# Minibinder variants against archaeal translation initiation factor IF-2 subunit beta

The target is translation initiation factor IF-2 subunit beta from a Micrarchaeota archaeon.

Target sequence: MSSANYEALLTRVKEKHSVKTSSGERFEAPVFIIALVGSKTFIKNFEEVAEKLRRPKEFLAKFLFKELATPGALQGRELILHAKLQPRLMQEKLASFITRMVMCKECGKPDTHLEHGGRHVEFIVCEACGARRPAL

Starting binder: PSLKEIIEEAKDEIIDDFEDFQLYDQQYVNDKVEEFLKENPDDEEAKEIKKLLDELNDIIIKILMIIFKIFAKIFKILDNQ

The predicted pose of the binder on its target:
Amino acid sequence: MSSANYEALLTRVKEKHSVKTSSGERFEAPVFIIALVGSKTFIKNFEEVAEKLRRPKEFLAKFLFKELATPGALQGRELILHAKLQPRLMQEKLASFITRMVMCKECGKPDTHLEHGGRHVEFIVCEACGARRPAL
Amino acid sequence: PSLKEIIEEAKDEIIDDFEDFQLYDQQYVNDKVEEFLKENPDDEEAKEIKKLLDELNDIIIKILMIIFKIFAKIFKILDNQ
């Protein structure tokens, strides 16, 4: 499979998940691009997804490790999970991450960032309304 | 707190320590060595260091696999109680 075909597929997937906010700005909910290779699951666009969500890739990776009870490693711009996991399950966990760790629970907007509050203590802070809550 | 909750917290702390080492400390060194090799592709000492770092990552993954398996079995026993 050529890299040009891969990039075209990524573009089409991203366009399908656009969400408009009340401010007129589009929040495009990202999706994972999954490849199953042997007994492992590769998230090809992992860093791009983390950047879109404005979360450290390590934060997203640790969320997945716990939710899937599966270890993995960051490699380049990808995450490698050491288990064969169904792509639908991976998209469900990403949606869960967005709902739980990105969306503001007060105003419902995705304009949030992570603030470090100490060892193993993180806060989700909404840039639109200023609401502040602990990350799980 | 229940025994199950105590063990769950202990599991999470153990796994977090290994993951923090892997995702932050090891990743930092890996990135720096790869950056150096990009500019110095024929440096044999850096290549050897890269190989050892790859071996260490494989070992950490195996440790985490075992830890996940151990706690899965413990929780299966506790759930049957």

All structures and binding changes here are computed predictions, not measurements.

1. Is E19R+F68L likely to make the binder stickier than the starting baseline? No, likely far less sticky. Binder Glu19, in helix 1, lies against target Lys62 and Phe65, while binder Phe68, in helix 2, covers target Ala69, Thr70 and Pro71. The variant cannot be placed reliably. Arginine may repel the lysine and leucine may cover less surface, but the effects cannot be separated.

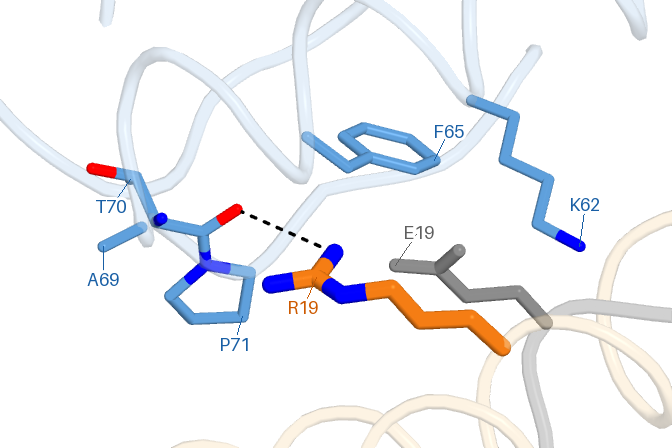
E19R is shown with target Lys62, Phe65, Ala69, Thr70 and Pro71, with the old side chain gray, the new one orange and target residues blue. Each close-up shows one of several predicted models, with close polar atoms joined by dashes; the description keeps to bonds found in a majority of the models.

2. Assume D16Q+Y24R were introduced. Is binding predicted to drop? Yes, it is. In helix 1, binder Asp16 forms a salt bridge with target Lys66, and binder Tyr24 rests on target Glu58. No dependable complex emerges, and losing either the charge pair or the aromatic ring could be responsible.

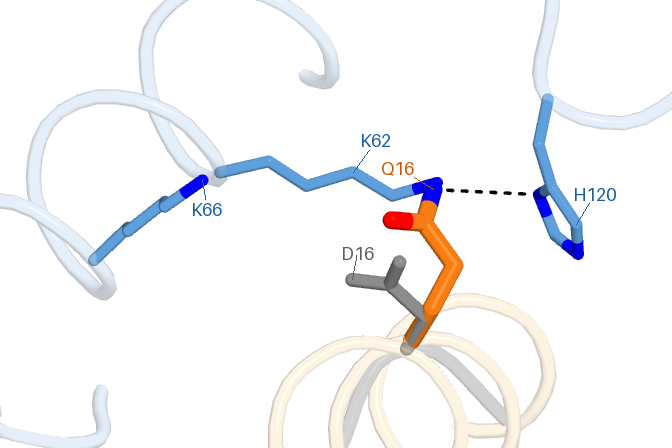
D16Q is shown with target Lys62, Lys66 and His120.

3. Would Y24N+M65D help or hurt the predicted interaction? Hurt, badly. Asparagine shortens binder Tyr24, and aspartate replaces binder Met65, which reaches from helix 2 to target Pro71 and His82. The new binding mode is uncertain, but both substitutions remove packing surface, and a charge against proline is plausibly costly.

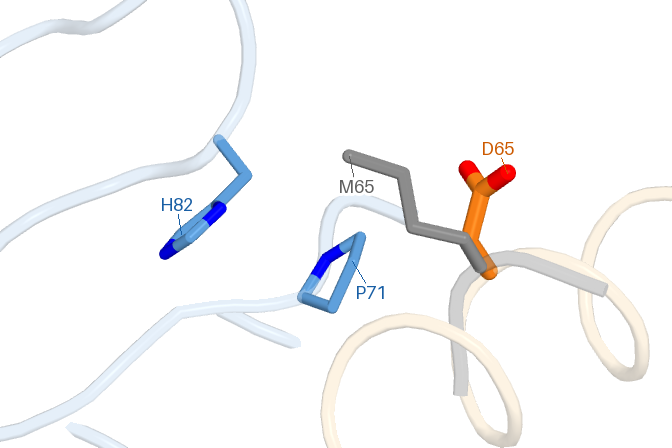
M65D is shown with target Pro71 and His82.

4. Compare Q27G with the baseline: which is predicted to bind more tightly? The baseline. Binder Gln27, in helix 1, only grazes target Leu74, yet the variant has no reliable placement. So small a contact hardly explains the loss; glycine may also loosen the helix.

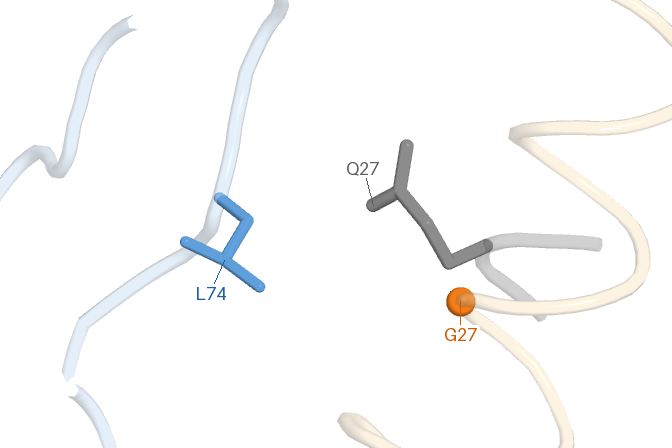
Q27G is shown with target Leu74.

5. Is L23D likely to make the binder stickier? No, likely much less sticky. Binder Leu23, in helix 1, nestles among target Glu58, Lys62, Phe65 and Leu74. Aspartate yields no trustworthy complex, probably because it puts a negative charge into a largely nonpolar site beside a glutamate.

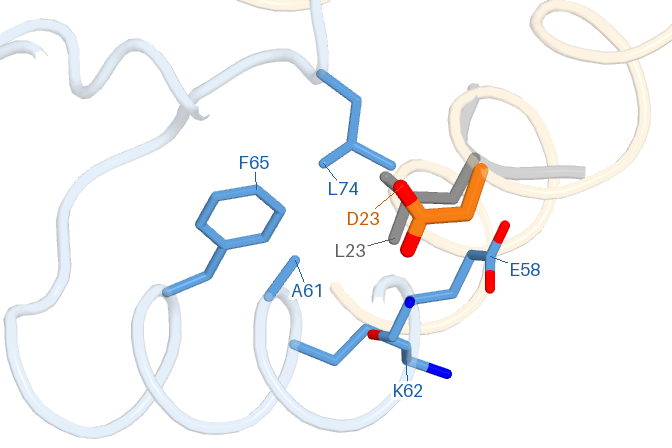
L23D, laid onto the earlier design's pose, is shown with target Glu58, Ala61, Lys62, Phe65 and Leu74.

6. Assume N57L were introduced. Is binding predicted to drop? No, it is predicted to rise. Binder Asn57, in helix 2, has no lasting contact, whereas leucine reaches target Ala73, apparently extending the nonpolar interface. Binder Gln22 trades its hydrogen bond to the target Gly72 backbone for contact with that same alanine. Binder Gln27 gains a hydrogen bond to the target Leu74 backbone, and binder Asp17 a salt bridge with target Arg119. This variant becomes the baseline.

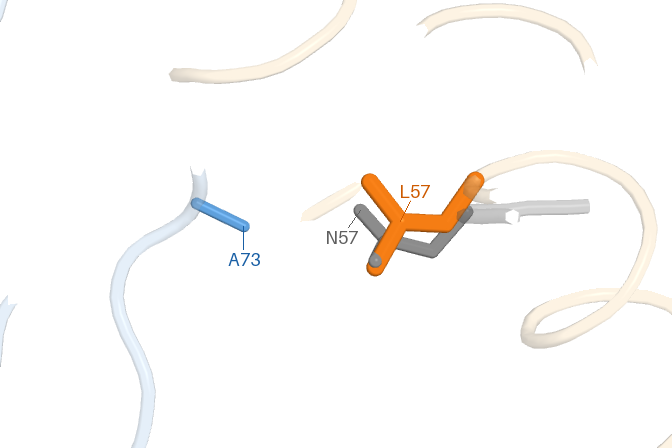
N57L is shown with target Ala73.

7. Would M65H+F68W help or hurt the predicted interaction? Help. Binder His65 keeps methionine's contacts with target Pro71 and His82. Binder Trp68 touches target Lys66 and Ala69, where phenylalanine touched Ala69, Thr70 and Pro71. Broader or flatter side chains may suit this surface, though neither substitution is tested alone. Both are carried forward.

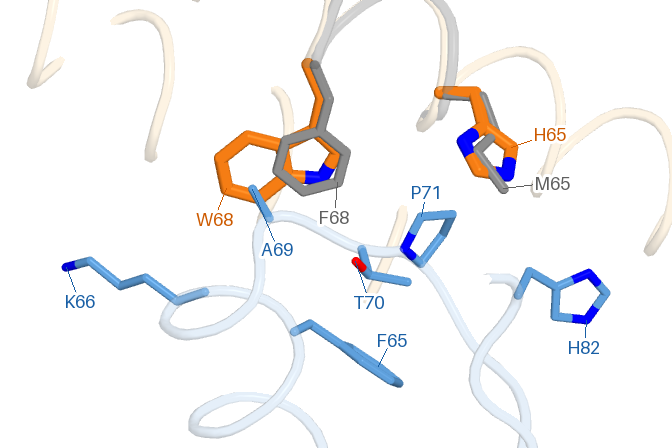
M65H+F68W is shown with target Phe65, Lys66, Ala69, Thr70, Pro71 and His82.

8. Compare I61S with the baseline: which is predicted to bind more tightly? The baseline, by far. Binder Ile61, in helix 2, sits against target Pro71, Gly72 and His82. With serine the binder finds no convincing position, suggesting that a small polar group cannot replace this hydrophobic bulk.

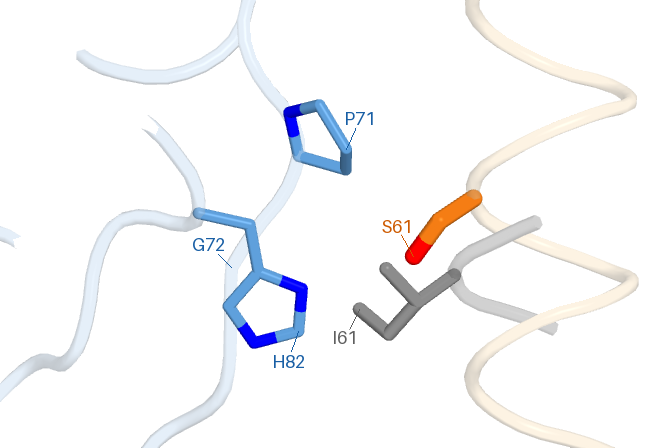
I61S is shown with target Pro71, Gly72 and His82.

9. Is D16N+E19I likely to make the binder stickier? Yes, likely much stickier. In the current baseline, binder Asp16 forms a salt bridge with target Lys62 and a hydrogen bond with target His120. Asparagine instead leans on that lysine and hydrogen-bonds to target Lys66. Binder Glu19 touches only target Phe65, whereas isoleucine also meets both lysines, plausibly along their hydrocarbon stems. Binder Leu23 adds target Ala61, binder Trp68 exchanges target Lys66 for Phe65 and Thr70, and binder Ile61 loses target Gly72. The pair shares the credit and joins the baseline.

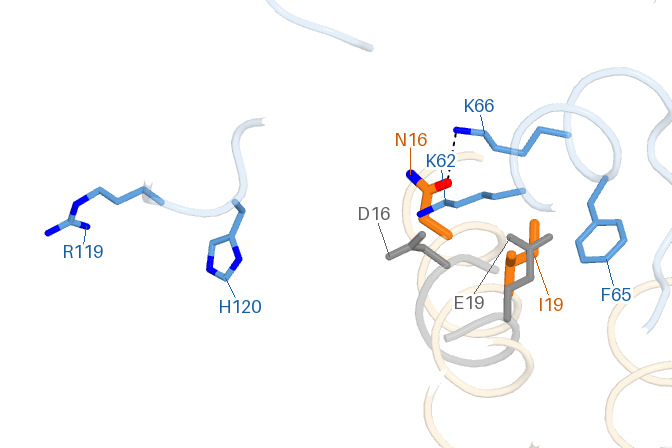
D16N+E19I is shown with target Lys62, Phe65, Lys66, Arg119 and His120.

10. Assume A10I were introduced. Is binding predicted to drop? No, it is predicted to stay about level. Neither alanine nor isoleucine at this helix 1 position holds a contact with the target, so the added bulk seems to go unused. The baseline stands.

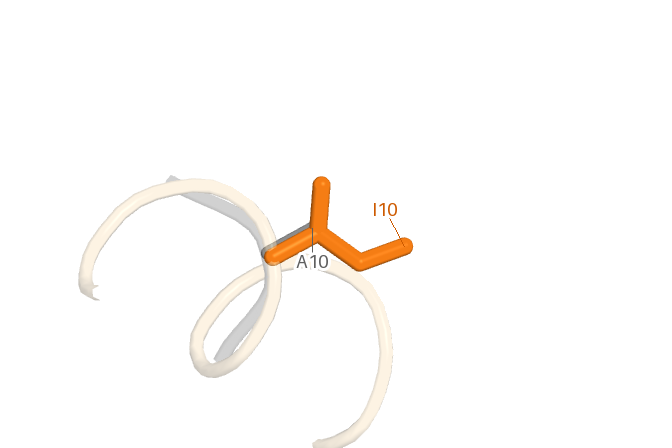
A10I is shown, with no target residue close enough to draw.

11. Would E8L+Q26Y help or hurt the predicted interaction? Hurt, severely. Binder Glu8 and Gln26, both in helix 1, have no regular target partners, yet the variant cannot be positioned with confidence. The contacts do not explain this.

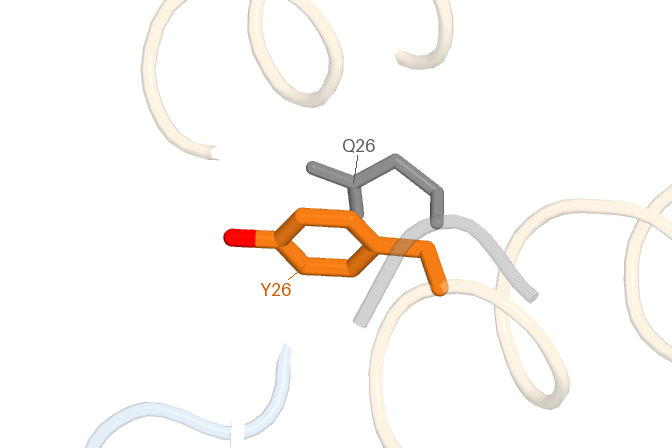
Q26Y is shown, with no target residue in range.

12. Compare N16Q+Y24R with the baseline: which is predicted to bind more tightly? The baseline, by a wide margin. Binder Asn16 engages target Lys62 and Lys66, and binder Tyr24 rests on target Glu58. As in variant 2, no dependable complex forms, although arginine could in principle pair with the glutamate. The longer amide or the missing ring may be at fault.

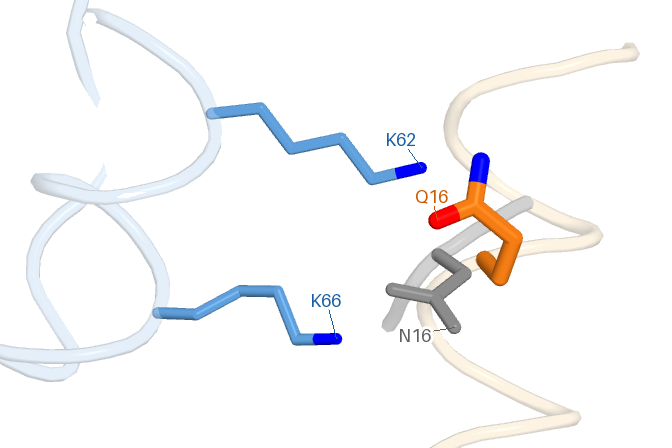
N16Q, laid onto the earlier design's pose, is shown with target Lys62 and Lys66.

13. Is K38E+D58E likely to make the binder stickier? No, likely about unchanged. Binder positions 38, in helix 1, and 58, in helix 2, make no sustained target contact before or after. Binder Asn16 picks up target His120 without evident benefit, and neither substitution is kept.

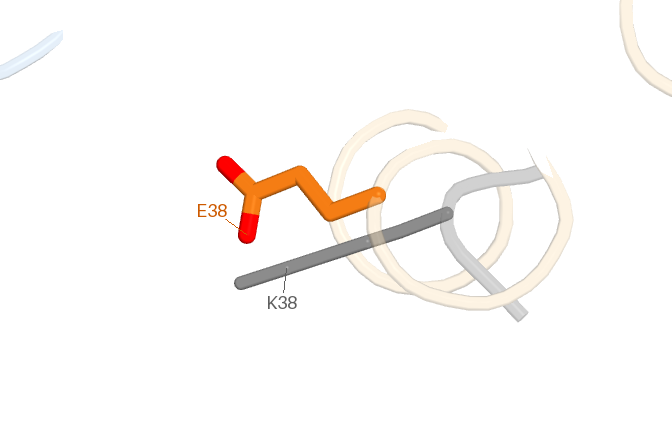
K38E is shown, with no target residue near enough to include.

14. Assume Q26Y+K38E were introduced. Is binding predicted to drop? Yes, sharply. Neither original binder residue steadily touches the target, and the variant's placement is unreliable. Since K38E is tolerated in variant 13 and Q26Y also appears in variant 11, suspicion falls on the tyrosine, though the contacts supply no mechanism.

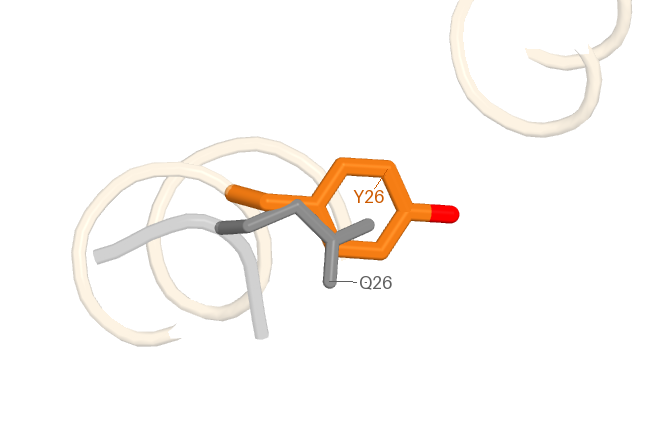
Q26Y is shown laid onto the earlier design's pose, with no target residue in range.

15. Would D58E help or hurt the predicted interaction? Neither, really. The binder side chain grows longer, keeps its charge and still has no target partner. The baseline is retained.

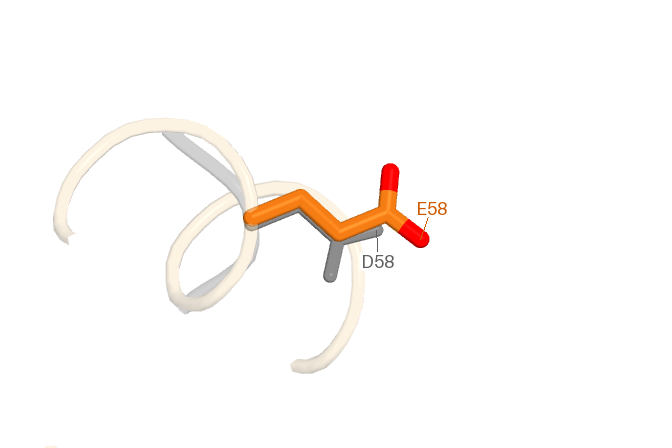
D58E is shown, with no target residue close enough to draw.

16. Compare E8L+A10I with the baseline: which is predicted to bind more tightly? Neither; they look equivalent. Both new hydrophobic side chains stay clear of the target, and neither is adopted. The tolerance of E8L here further implicates Q26Y in variant 11.

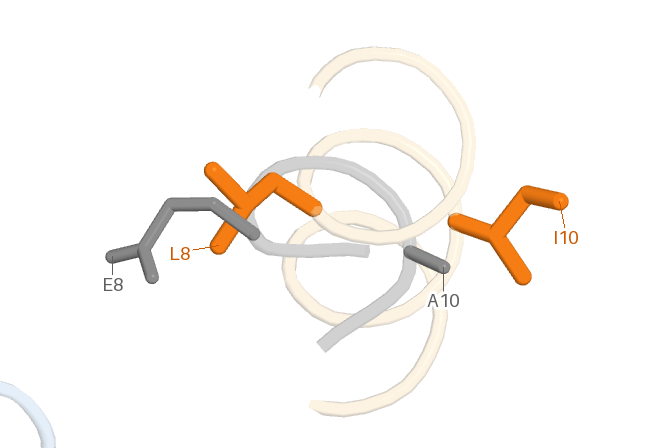
E8L+A10I is shown, with no target residue in range.

17. Is D25G+F36Y likely to make the binder stickier? No, likely much the same. Neither helix 1 position engages the target before or after. Binder Gln22 regains its hydrogen bond to the target Gly72 backbone, while binder Leu23 loses target Ala61 and binder His65 loses a hydrogen bond to the target His82 backbone. These shifts may offset one another, and the baseline stays.

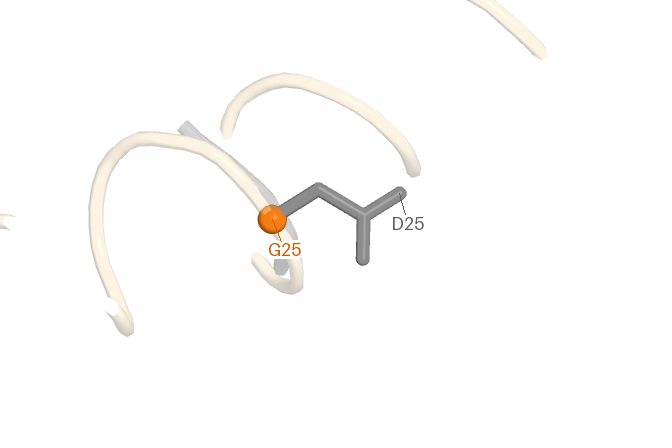
D25G is shown, with no target residue near enough to include.

18. Assume F36Y were introduced alone. Is binding predicted to drop? Yes, steeply. Binder position 36 still makes no steady contact, but the interface rearranges. Binder Leu23 loses target Glu58, Ala61 and Lys62, while binder Tyr24 meets target Phe65 and hydrogen-bonds to the backbones of target Glu58 and Lys62. Displacing the leucine may be the cost, though why the added hydroxyl is tolerated alongside D25G is unclear.

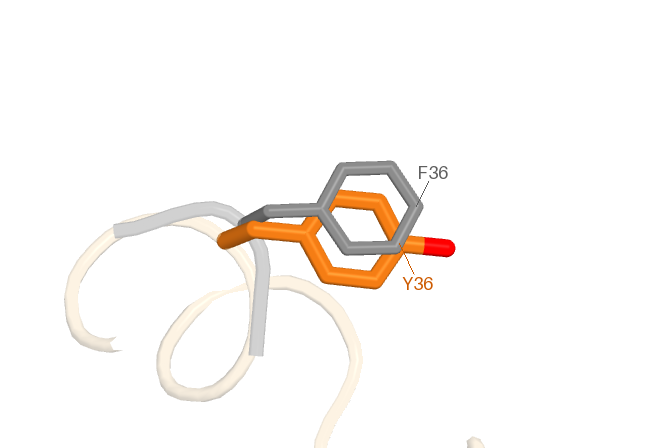
F36Y is shown, with no target residue close enough to draw.

The best design is variant 9, which carries D16N+E19I+N57L+M65H+F68W. It has a confidently modelled interface and is predicted to bind far better than the starting binder.

Final binder: PSLKEIIEEAKDEIINDFIDFQLYDQQYVNDKVEEFLKENPDDEEAKEIKKLLDELLDIIIKILHIIWKIFAKIFKILDNQ

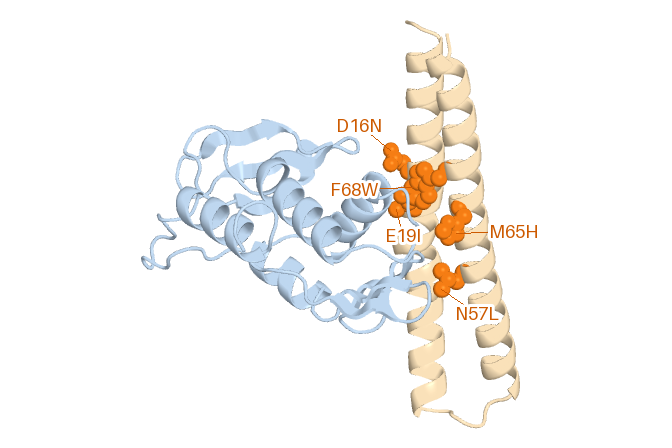
The whole final complex is shown with the target pale blue, the binder pale orange and the side chains that differ from the start as orange spheres.

The predictions favor hydrophobic coverage of two neighboring target surfaces. Against the target helix spanning Glu58 to Lys66, they favor leucine at binder position 23 and, as a pair, isoleucine at 19 with the small neutral amide of asparagine at 16. Binder Asp20 supplies a salt bridge to target Lys62, binder Tyr24 rests on target Glu58, and binder Gln27 hydrogen-bonds to the target Leu74 backbone.

Around the target's Ala69 to Ala73 stretch and His82, the predictions favor aliphatic side chains at binder positions 57 and 61, with binder Leu64 also covering target Pro71. They also favor the pairing of binder His65, which hydrogen-bonds to the target His82 backbone, with the broad ring of binder Trp68.

They disfavor aspartate at binder position 23, serine at 61, glycine at 27, tyrosine at 36 on its own and probably tyrosine at 26. Every variant replacing binder Tyr24 also fares worse, though each carries a second substitution. The changes tried at binder positions 8, 10, 38 and 58 offer no predicted gain.